The target is DprA-like DNA processing chain A from Gordonia phage Orchid.

Target sequence: MKKILVTGSRNWTSSTLIYSAITDCIDVSKPLDYLIIEGENPRGADIIARGIAWGLGIPVLGVRAEWEKYGNRAGMIRNLAMIEMKPDIVLAFPLEDSRGTIHCMNAARKAGIQVIDYGPWPHTHGMESLL

Starting nanobody, numbered sequentially along the chain: QVQLQESGGGLVQPGGSLRLSCAASGSISSEDLMGWYRQVPGKERELVATIVGEKISNFADSARGRFTISRGNAKNTVYLQMNNLKPEDTAVYYCWSFSVSPGYTFTWGQGTQVTVSS

This is the structural model for those sequences.
């Protein structure tokens, strides 16, 4: 089972790019060979990825941040928990103020996990790969 | 609220063609994901085709090369053109959509029967 982590801005609105990113990683005829992991944000990349996975028949594992328990650190703790599930690839959809998404991308890279950055040019794309 | 209505199903001979339509009531944008599933009685439902934007589409192996999916000019209608139909294409075909705005809504149609019989 190939595990695909989707992380991204809560302000992300393009279904087209998330759809293309997911379908590039899968055989759409074998949806049960895959698992989509996302952070259960009720807006943006997480919910869009869930909707796409539902339409494609791909199982979804949502990992909710525990804000009442961990406060401001809940998002980072949730991101590390997702990385500990050892996804095979991370599909990232950052925007300019996506500190949580950038944290998740960096944690994945430190764990040796492939990260594909779909952020808009010239703000994020390329700069991360040069550093 | 978005409602989906399928049409264009029916009885057709092997090797024939049908065009299914799925009309959405309400606002649908080019960022909305739409597609078709089919279900043979007694079997799991199967993805047939998906579309987002104008032409970004994918097909299940059983459909690839024989079926095409497209959106109408107003973007509120999706078509499934089915060519070279075979008896194993006999199923109820369901339209579905996922809308980002407003409120991240997933919707199913009622289904339309396609029967391919010699």
């Amino acid at each position: 089972m190939k595990k695909i982590l989707v992380t991204g801005s809560r302000n992300w609105t393009s279904s087209t790019l998330i759809y293309s990113a997911i379908t590039d990683c899968i055989d759409v005829s074998k949806p049960l060979d895959y698992l989509i992991i996302e952070g259960e944000n009720p807006r943006g990349a997480d919910i869009i990825a869930r909707g796409i996975a539902w339409g494609l028949g791909i199982p979804v594992l949502g990992v909710r941040a525990e804000w009442e328990k961990y406060g401001n650190r809940a998002g980072m703790i949730r991101n590390l928990a997702m990385i500990e599930m050892k996804p095979d690839i991370v599909l990232a959809f950052p925007l300019e103020d996506s500190r949580g998404t950038i944290h998740c991308m960096n944690a994945a890279r430190k764990a040796g996990i492939q990260v594909i950055d779909y952020g808009p040019w010239p703000h994020t794309h390329g700069m991360e790969s040069l550093l | 609220q978005v409602q989906l209505q399928e049409s264009g199903g029916g009885l057709v001979q092997p090797g024939g063609s049908l065009r299914l339509s799925c009309a959405a009531s309400g606002s649908i944008s080019s960022e909305d994901l739409m597609g078709w599933y089919r279900q043979v009685p007694g079997k799991e439902r199967e993805l047939v085709a998906t579309i987002v934007g104008e032409k970004i589409s994918n097909f299940a192996d059983s459909a690839r090369g024989r079926f095409t999916i497209s959106r109408g000019n107003a973007k509120n209608t999706v078509y499934l053109q089915m060519n070279n139909l075979k008896p194993e294409d006999t199923a109820v075909y369901y339209c579905w959509s996922f809308s980002v705005s407003p409120g991240y809504t997933f919707t199913w149609g009622q289904g339309t029967q396609v029967t391919v019989s010699s």

All structures and binding effects described here are computed predictions, not measurements.

What does F98->Y + Y104->K do to the nanobody's CDR3 loop? F98 rests against target I48 and G51, while Y104 lies on target R43, I47 and I48 and hydrogen-bonds to the G44 backbone. The variant is predicted to bind far more weakly, with no reliable pose. Losing the ring at 104 could uncover a hydrophobic patch, but either substitution may be responsible.

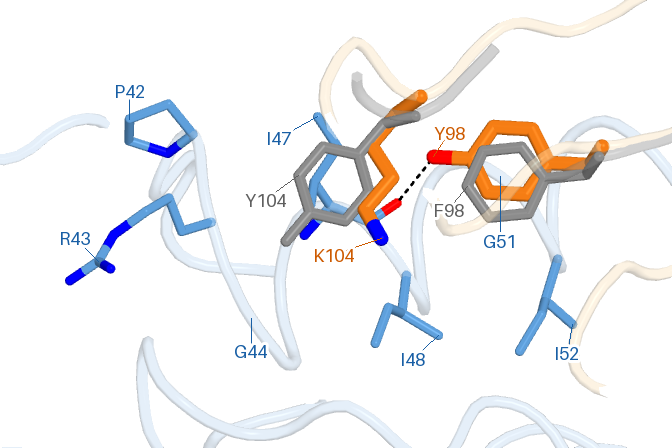
F98->Y + Y104->K near target R43, I47, I48 and G51, with old side chains gray, new ones orange and target residues blue. Only one of the repeated predictions is pictured each time, with dashes for its possible hydrogen bonds; the description keeps to bonds found in a majority of the models.

How about L33->M + Y104->L? L33, in CDR1, touches target Y19 and I52, and Y104 covers the patch around target I47. Again the design is predicted to bind much more weakly, and no dependable pose emerges. Both newcomers are hydrophobic, so greasiness alone appears insufficient at one or both sites.

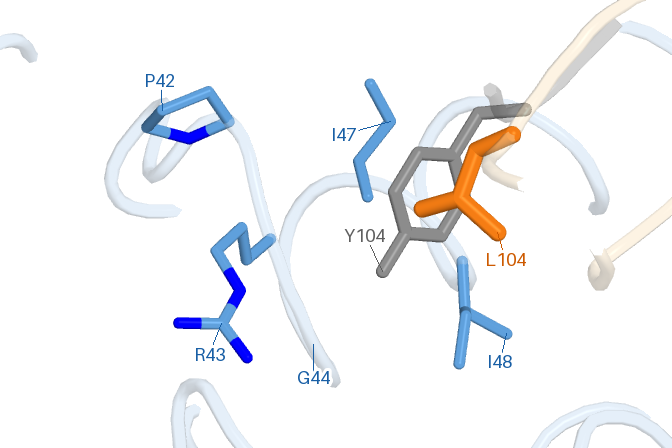
Y104->L beside target R43, G44, I47 and I48.

What happens in CDR2 with K55->D + I56->N? K55 makes no lasting contact, and I56 leans on target Y19. This variant is predicted to bind more tightly and becomes the baseline. N56 keeps the Y19 contact and adds a hydrogen bond to target S20, while D55 stays off the target. Pairing an amide with that hydroxyl is a plausible explanation, although the charge reversal may contribute.

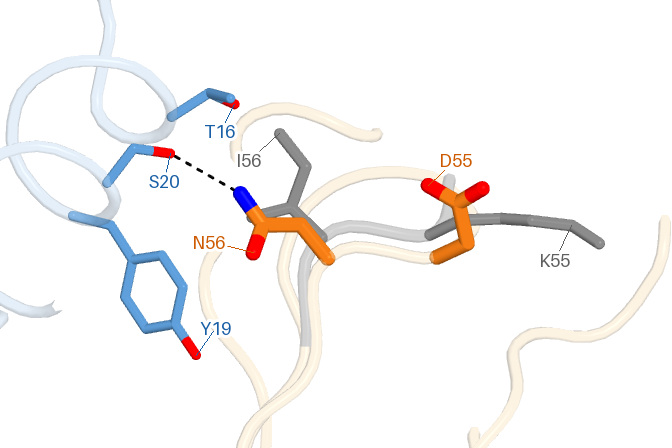
K55->D + I56->N with target T16, Y19 and S20.

Where does E31->S + N56->G lead? E31, in CDR1, hydrogen-bonds to target S14, S15 and T16, and N56 bonds to target S20. The pair is predicted to bind far more weakly, without a convincing pose. Serine is shorter than glutamate and glycine has no side chain, so polar anchors are probably lost at both sites.

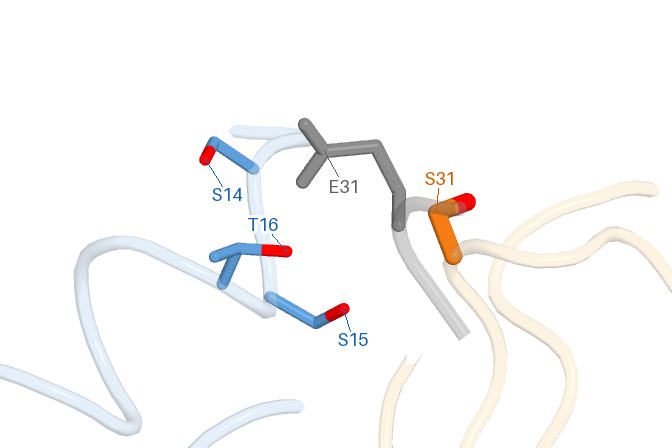
E31->S next to target S14, S15 and T16.

What is the effect of S57->A? This CDR2 serine only grazes target Y19. Predicted binding is essentially unchanged, so the baseline keeps S57. Alanine makes the same glancing contact, suggesting that the hydroxyl contributes little.

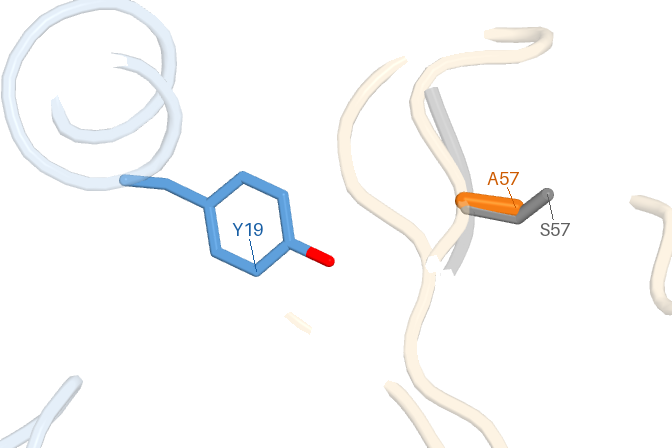
S57->A near target Y19.

How does L33->I compare? The leucine sits against target Y19 and I52. The variant is predicted to bind about as tightly, and L33 stays. Isoleucine holds both contacts and also reaches target S15, which apparently adds little.

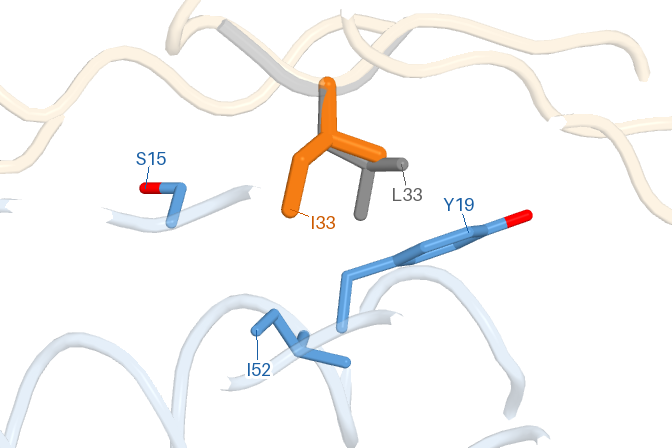
L33->I among target S15, Y19 and I52.

What comes of S30->D + N58->R? S30, in CDR1, just brushes target T16, while N58, in CDR2, hydrogen-bonds to target Y19 and touches T23 and V28. The design is predicted to bind more tightly, and both substitutions join the baseline. R58 lies along Y19, T23 and V28, hydrogen-bonds to T23 and forms a salt bridge with target D24. D30 remains peripheral, so arginine's reach and charge are the likelier cause, though the pair does not isolate them.

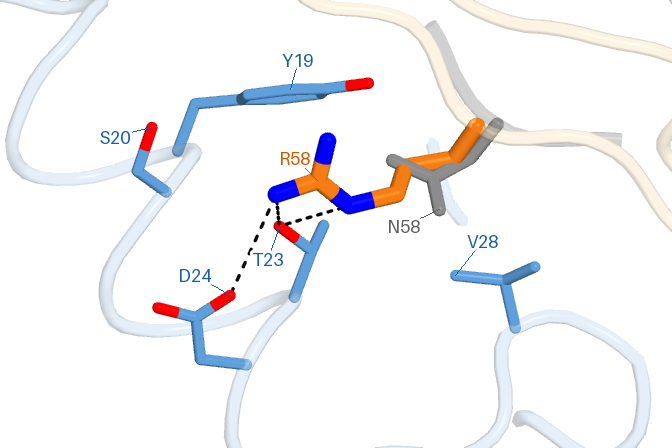
N58->R with target Y19, T23, D24 and V28.

How does N56->L + Y104->F fare? N56 hydrogen-bonds to target S20, and Y104 to the target G44 backbone. This variant is predicted to bind much more weakly. L56 still touches target Y19, but F104 retains only target I47. Both hydrogen bonds vanish, as does the one from binder E31 to target S14. These polar groups may help seat the neighboring hydrophobic surfaces.

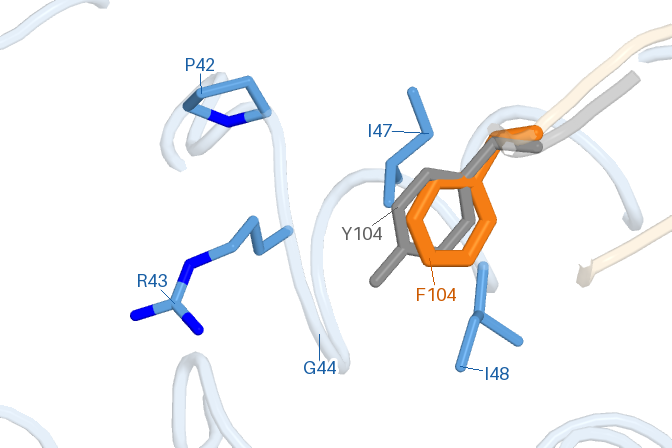
Y104->F beside target R43, G44, I47 and I48.

What follows from L33->F + R58->F? L33 contacts target Y19 and I52, and R58 pairs with target D24. The result is predicted to bind more weakly. F33 keeps the leucine's partners, but F58 loses the salt bridge and settles on target V28 and L56. The nanobody shifts, gaining bonds to the target backbone at W54 and G55 while E31 loses bonds to target S14 and S15. The new contacts seem not to repay those losses.

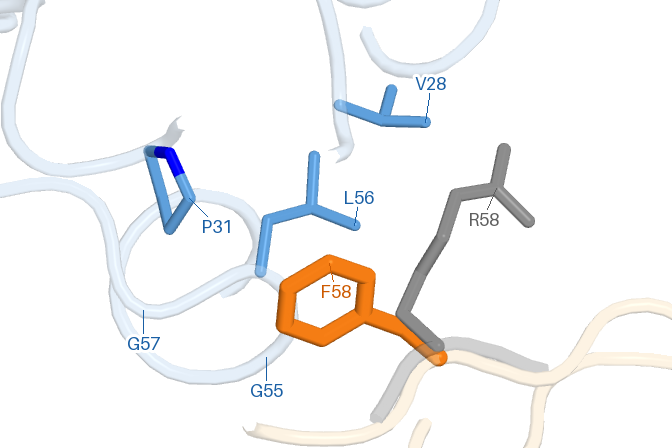
R58->F near target V28 and L56, with the old binder laid onto the new pose.

What does Y104->K do alone? The tyrosine spans target R43, G44, I47 and I48. With lysine there, the nanobody is predicted to bind far more weakly. K104 finds no stable partner, and binder E31, D61 and F98 also lose contacts. A flexible cation probably suits neither the isoleucines nor the positively charged R43, and this substitution could alone account for the earlier result with F98->Y.

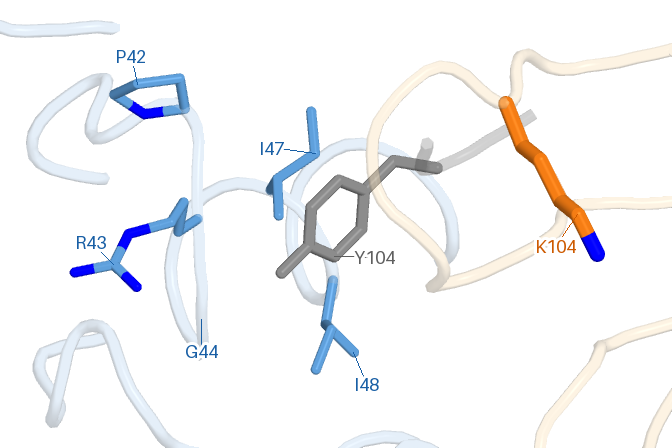
Y104->K beside target R43, G44, I47 and I48.

What about F98->H + F106->T in CDR3? F98 covers target I48 and G51, and F106 covers target W54 and G55. The combination is predicted to bind much more weakly. H98 leaves I48 for W54 and G55 and hydrogen-bonds to the target backbone, T106 loses contact, and bonds around binder E31 rearrange. Helical glycines leave flat, open surface that the phenylalanine rings likely cover better.

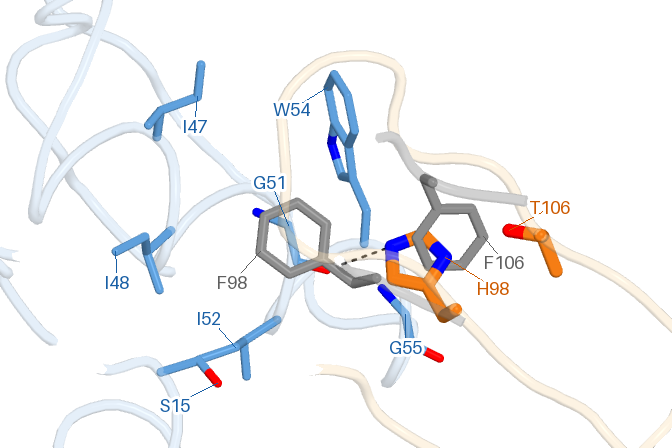
F98->H + F106->T along target I48, G51, W54 and G55.

How does the interface respond to L33->H + N56->W? Both original residues touch target Y19, with L33 also meeting I52 and N56 bonding to S20. This design is predicted to bind far more weakly. H33 gains a hydrogen bond to target S15, and W56 spreads over T16, Y19 and S20 without the S20 bond. Binder E31 trades its bond to target S14 for one to S15, and V100 leaves target I48, hinting that the rings disturb the fit.

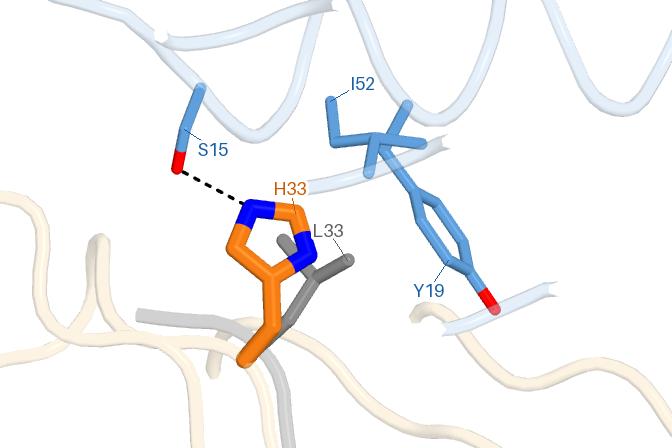
L33->H among target S15, Y19 and I52.

And N56->W by itself? The asparagine touches target Y19 and bonds to S20. The variant is predicted to bind more weakly, though less drastically than the pair. W56 rests on target T16 and S20, giving up both the hydrogen bond and Y19. Bulk seems a poor replacement for the amide, and the comparison suggests H33 does additional harm.

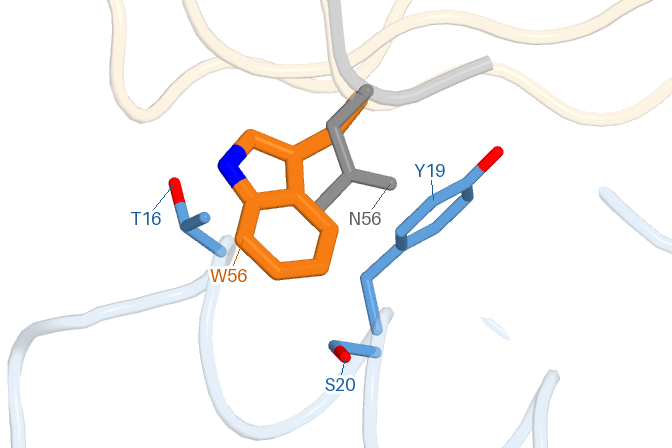
N56->W with target T16, Y19 and S20.

What happens with W96->R + Y104->M? W96, at the base of CDR3, lies on target G55, and Y104 on the patch around target I47. The nanobody is predicted to bind much more weakly and has no trustworthy pose. Removing these aromatic rings plausibly strips away close packing, but their shares cannot be separated.

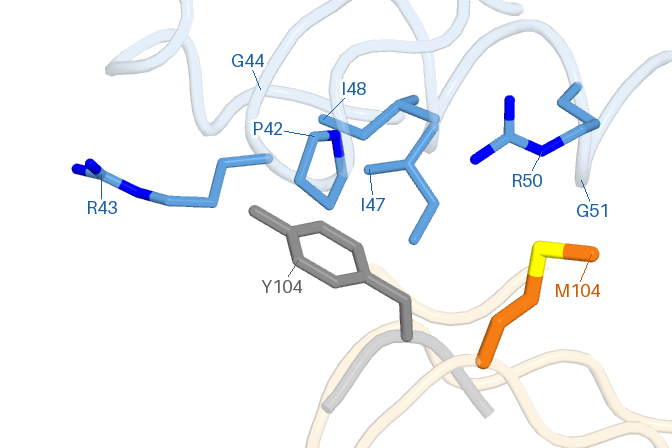
Y104->M near target R43, G44, I47 and I48.

How does L33->V turn out? Leucine fills the space beside target Y19 and I52. This variant is predicted to bind more tightly, and V33 enters the baseline. Valine keeps both partners, while binder T50 gains a backbone hydrogen bond to Y19. Since the larger isoleucine made no difference, a smaller side chain may let Y19 settle more closely against the nanobody.

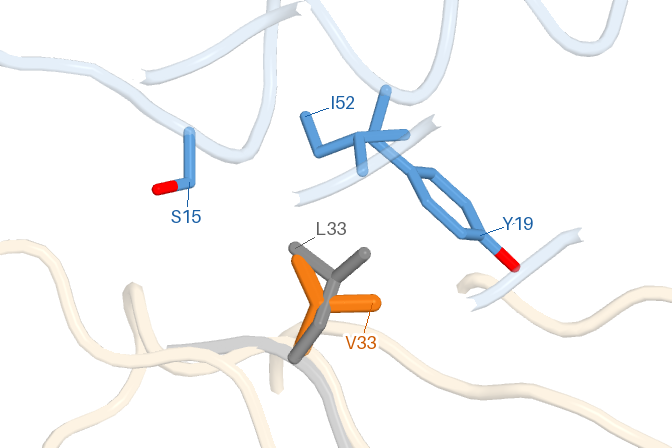
L33->V among target S15, Y19 and I52.

What is the effect of V100->Y? This CDR3 valine touches target I48. The design is predicted to bind far more weakly. Y100 makes no persistent contact, and binder Y104 loses target R43. The ring is probably too large for the site and unsettles the loop.

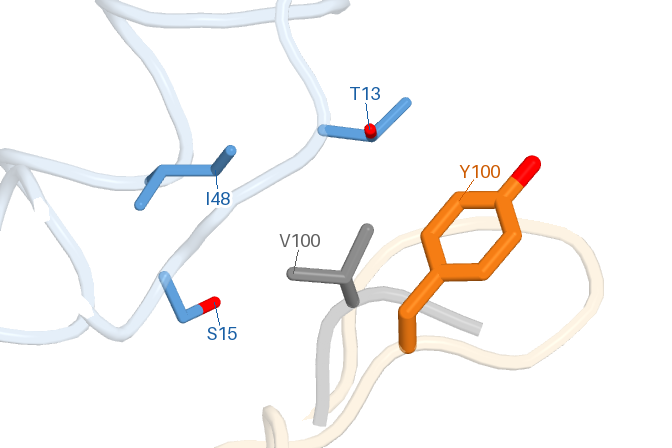
V100->Y near target T13, S15 and I48.

What does S57->F bring? The serine sits at the fringe of target Y19. Predicted binding hardly changes, and S57 is retained. Phenylalanine, like alanine, only skims Y19, so this position seems to lie outside the working interface.

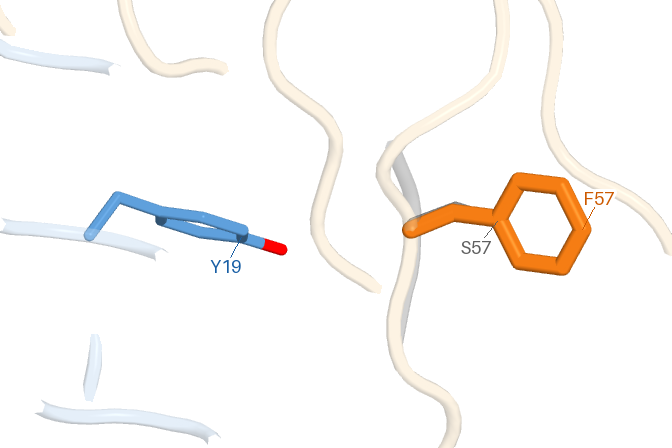
S57->F near target Y19.

Where does T50->Y + V100->T lead? T50, in CDR2, presses on target Y19 and bonds to it through its backbone, while V100 meets target I48. The pair is predicted to bind much more weakly, with no credible pose. Tyrosine may crowd Y19, and threonine puts a hydroxyl against a hydrophobic partner, so either could be the cause.

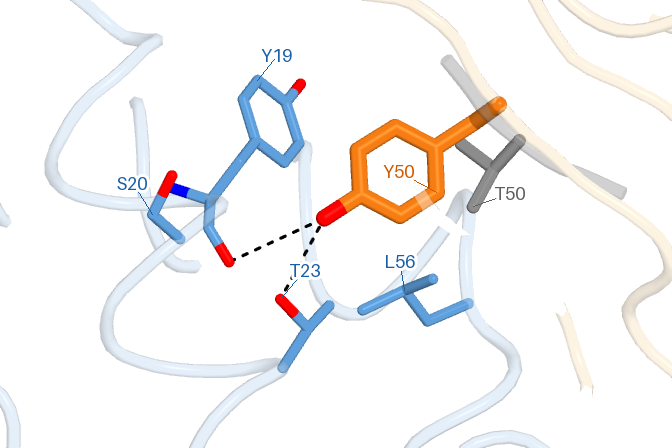
T50->Y with target Y19, S20, T23 and L56.

The best design overall carries S30->D + L33->V + K55->D + I56->N + N58->R. It is predicted to bind far more tightly than the starting nanobody, with a confidently modelled interface.

Final sequence: QVQLQESGGGLVQPGGSLRLSCAASGSISDEDVMGWYRQVPGKERELVATIVGEDNSRFADSARGRFTISRGNAKNTVYLQMNNLKPEDTAVYYCWSFSVSPGYTFTWGQGTQVTVSS

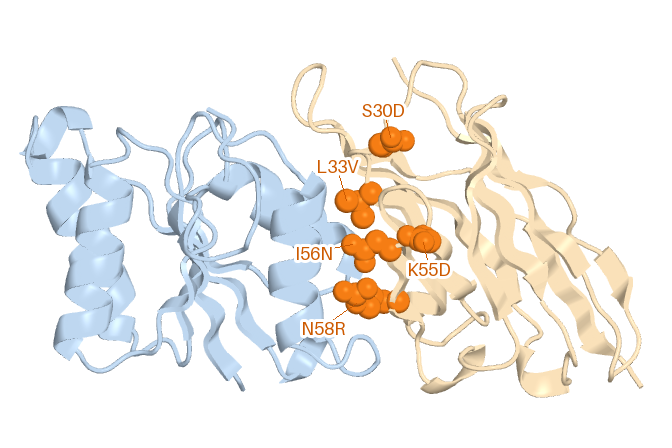
The final complex, with the target pale blue, the binder pale orange and side chains that differ from the start as orange spheres.

Around target Y19, the predictions favor compact binder side chains, V33 and T50, flanked by polar partners: N56 for target S20, R58 for target T23 and D24, and E31 for target S14 to T16. Across target R43 to G55, they favor keeping the nanobody's aromatic W96, F98, Y104 and F106, with a small hydrophobic V100 against target I48. Framework Y37 and D61 add hydrogen bonds but were never varied, and binder position 57 is tolerant.

The predictions argue against lysine at binder position 104 and bulky rings at 56 or 100. Every variant lacking Y104 fares much worse, and rings at 33, 50 or 58 also look unfavorable, although those were tested only in pairs.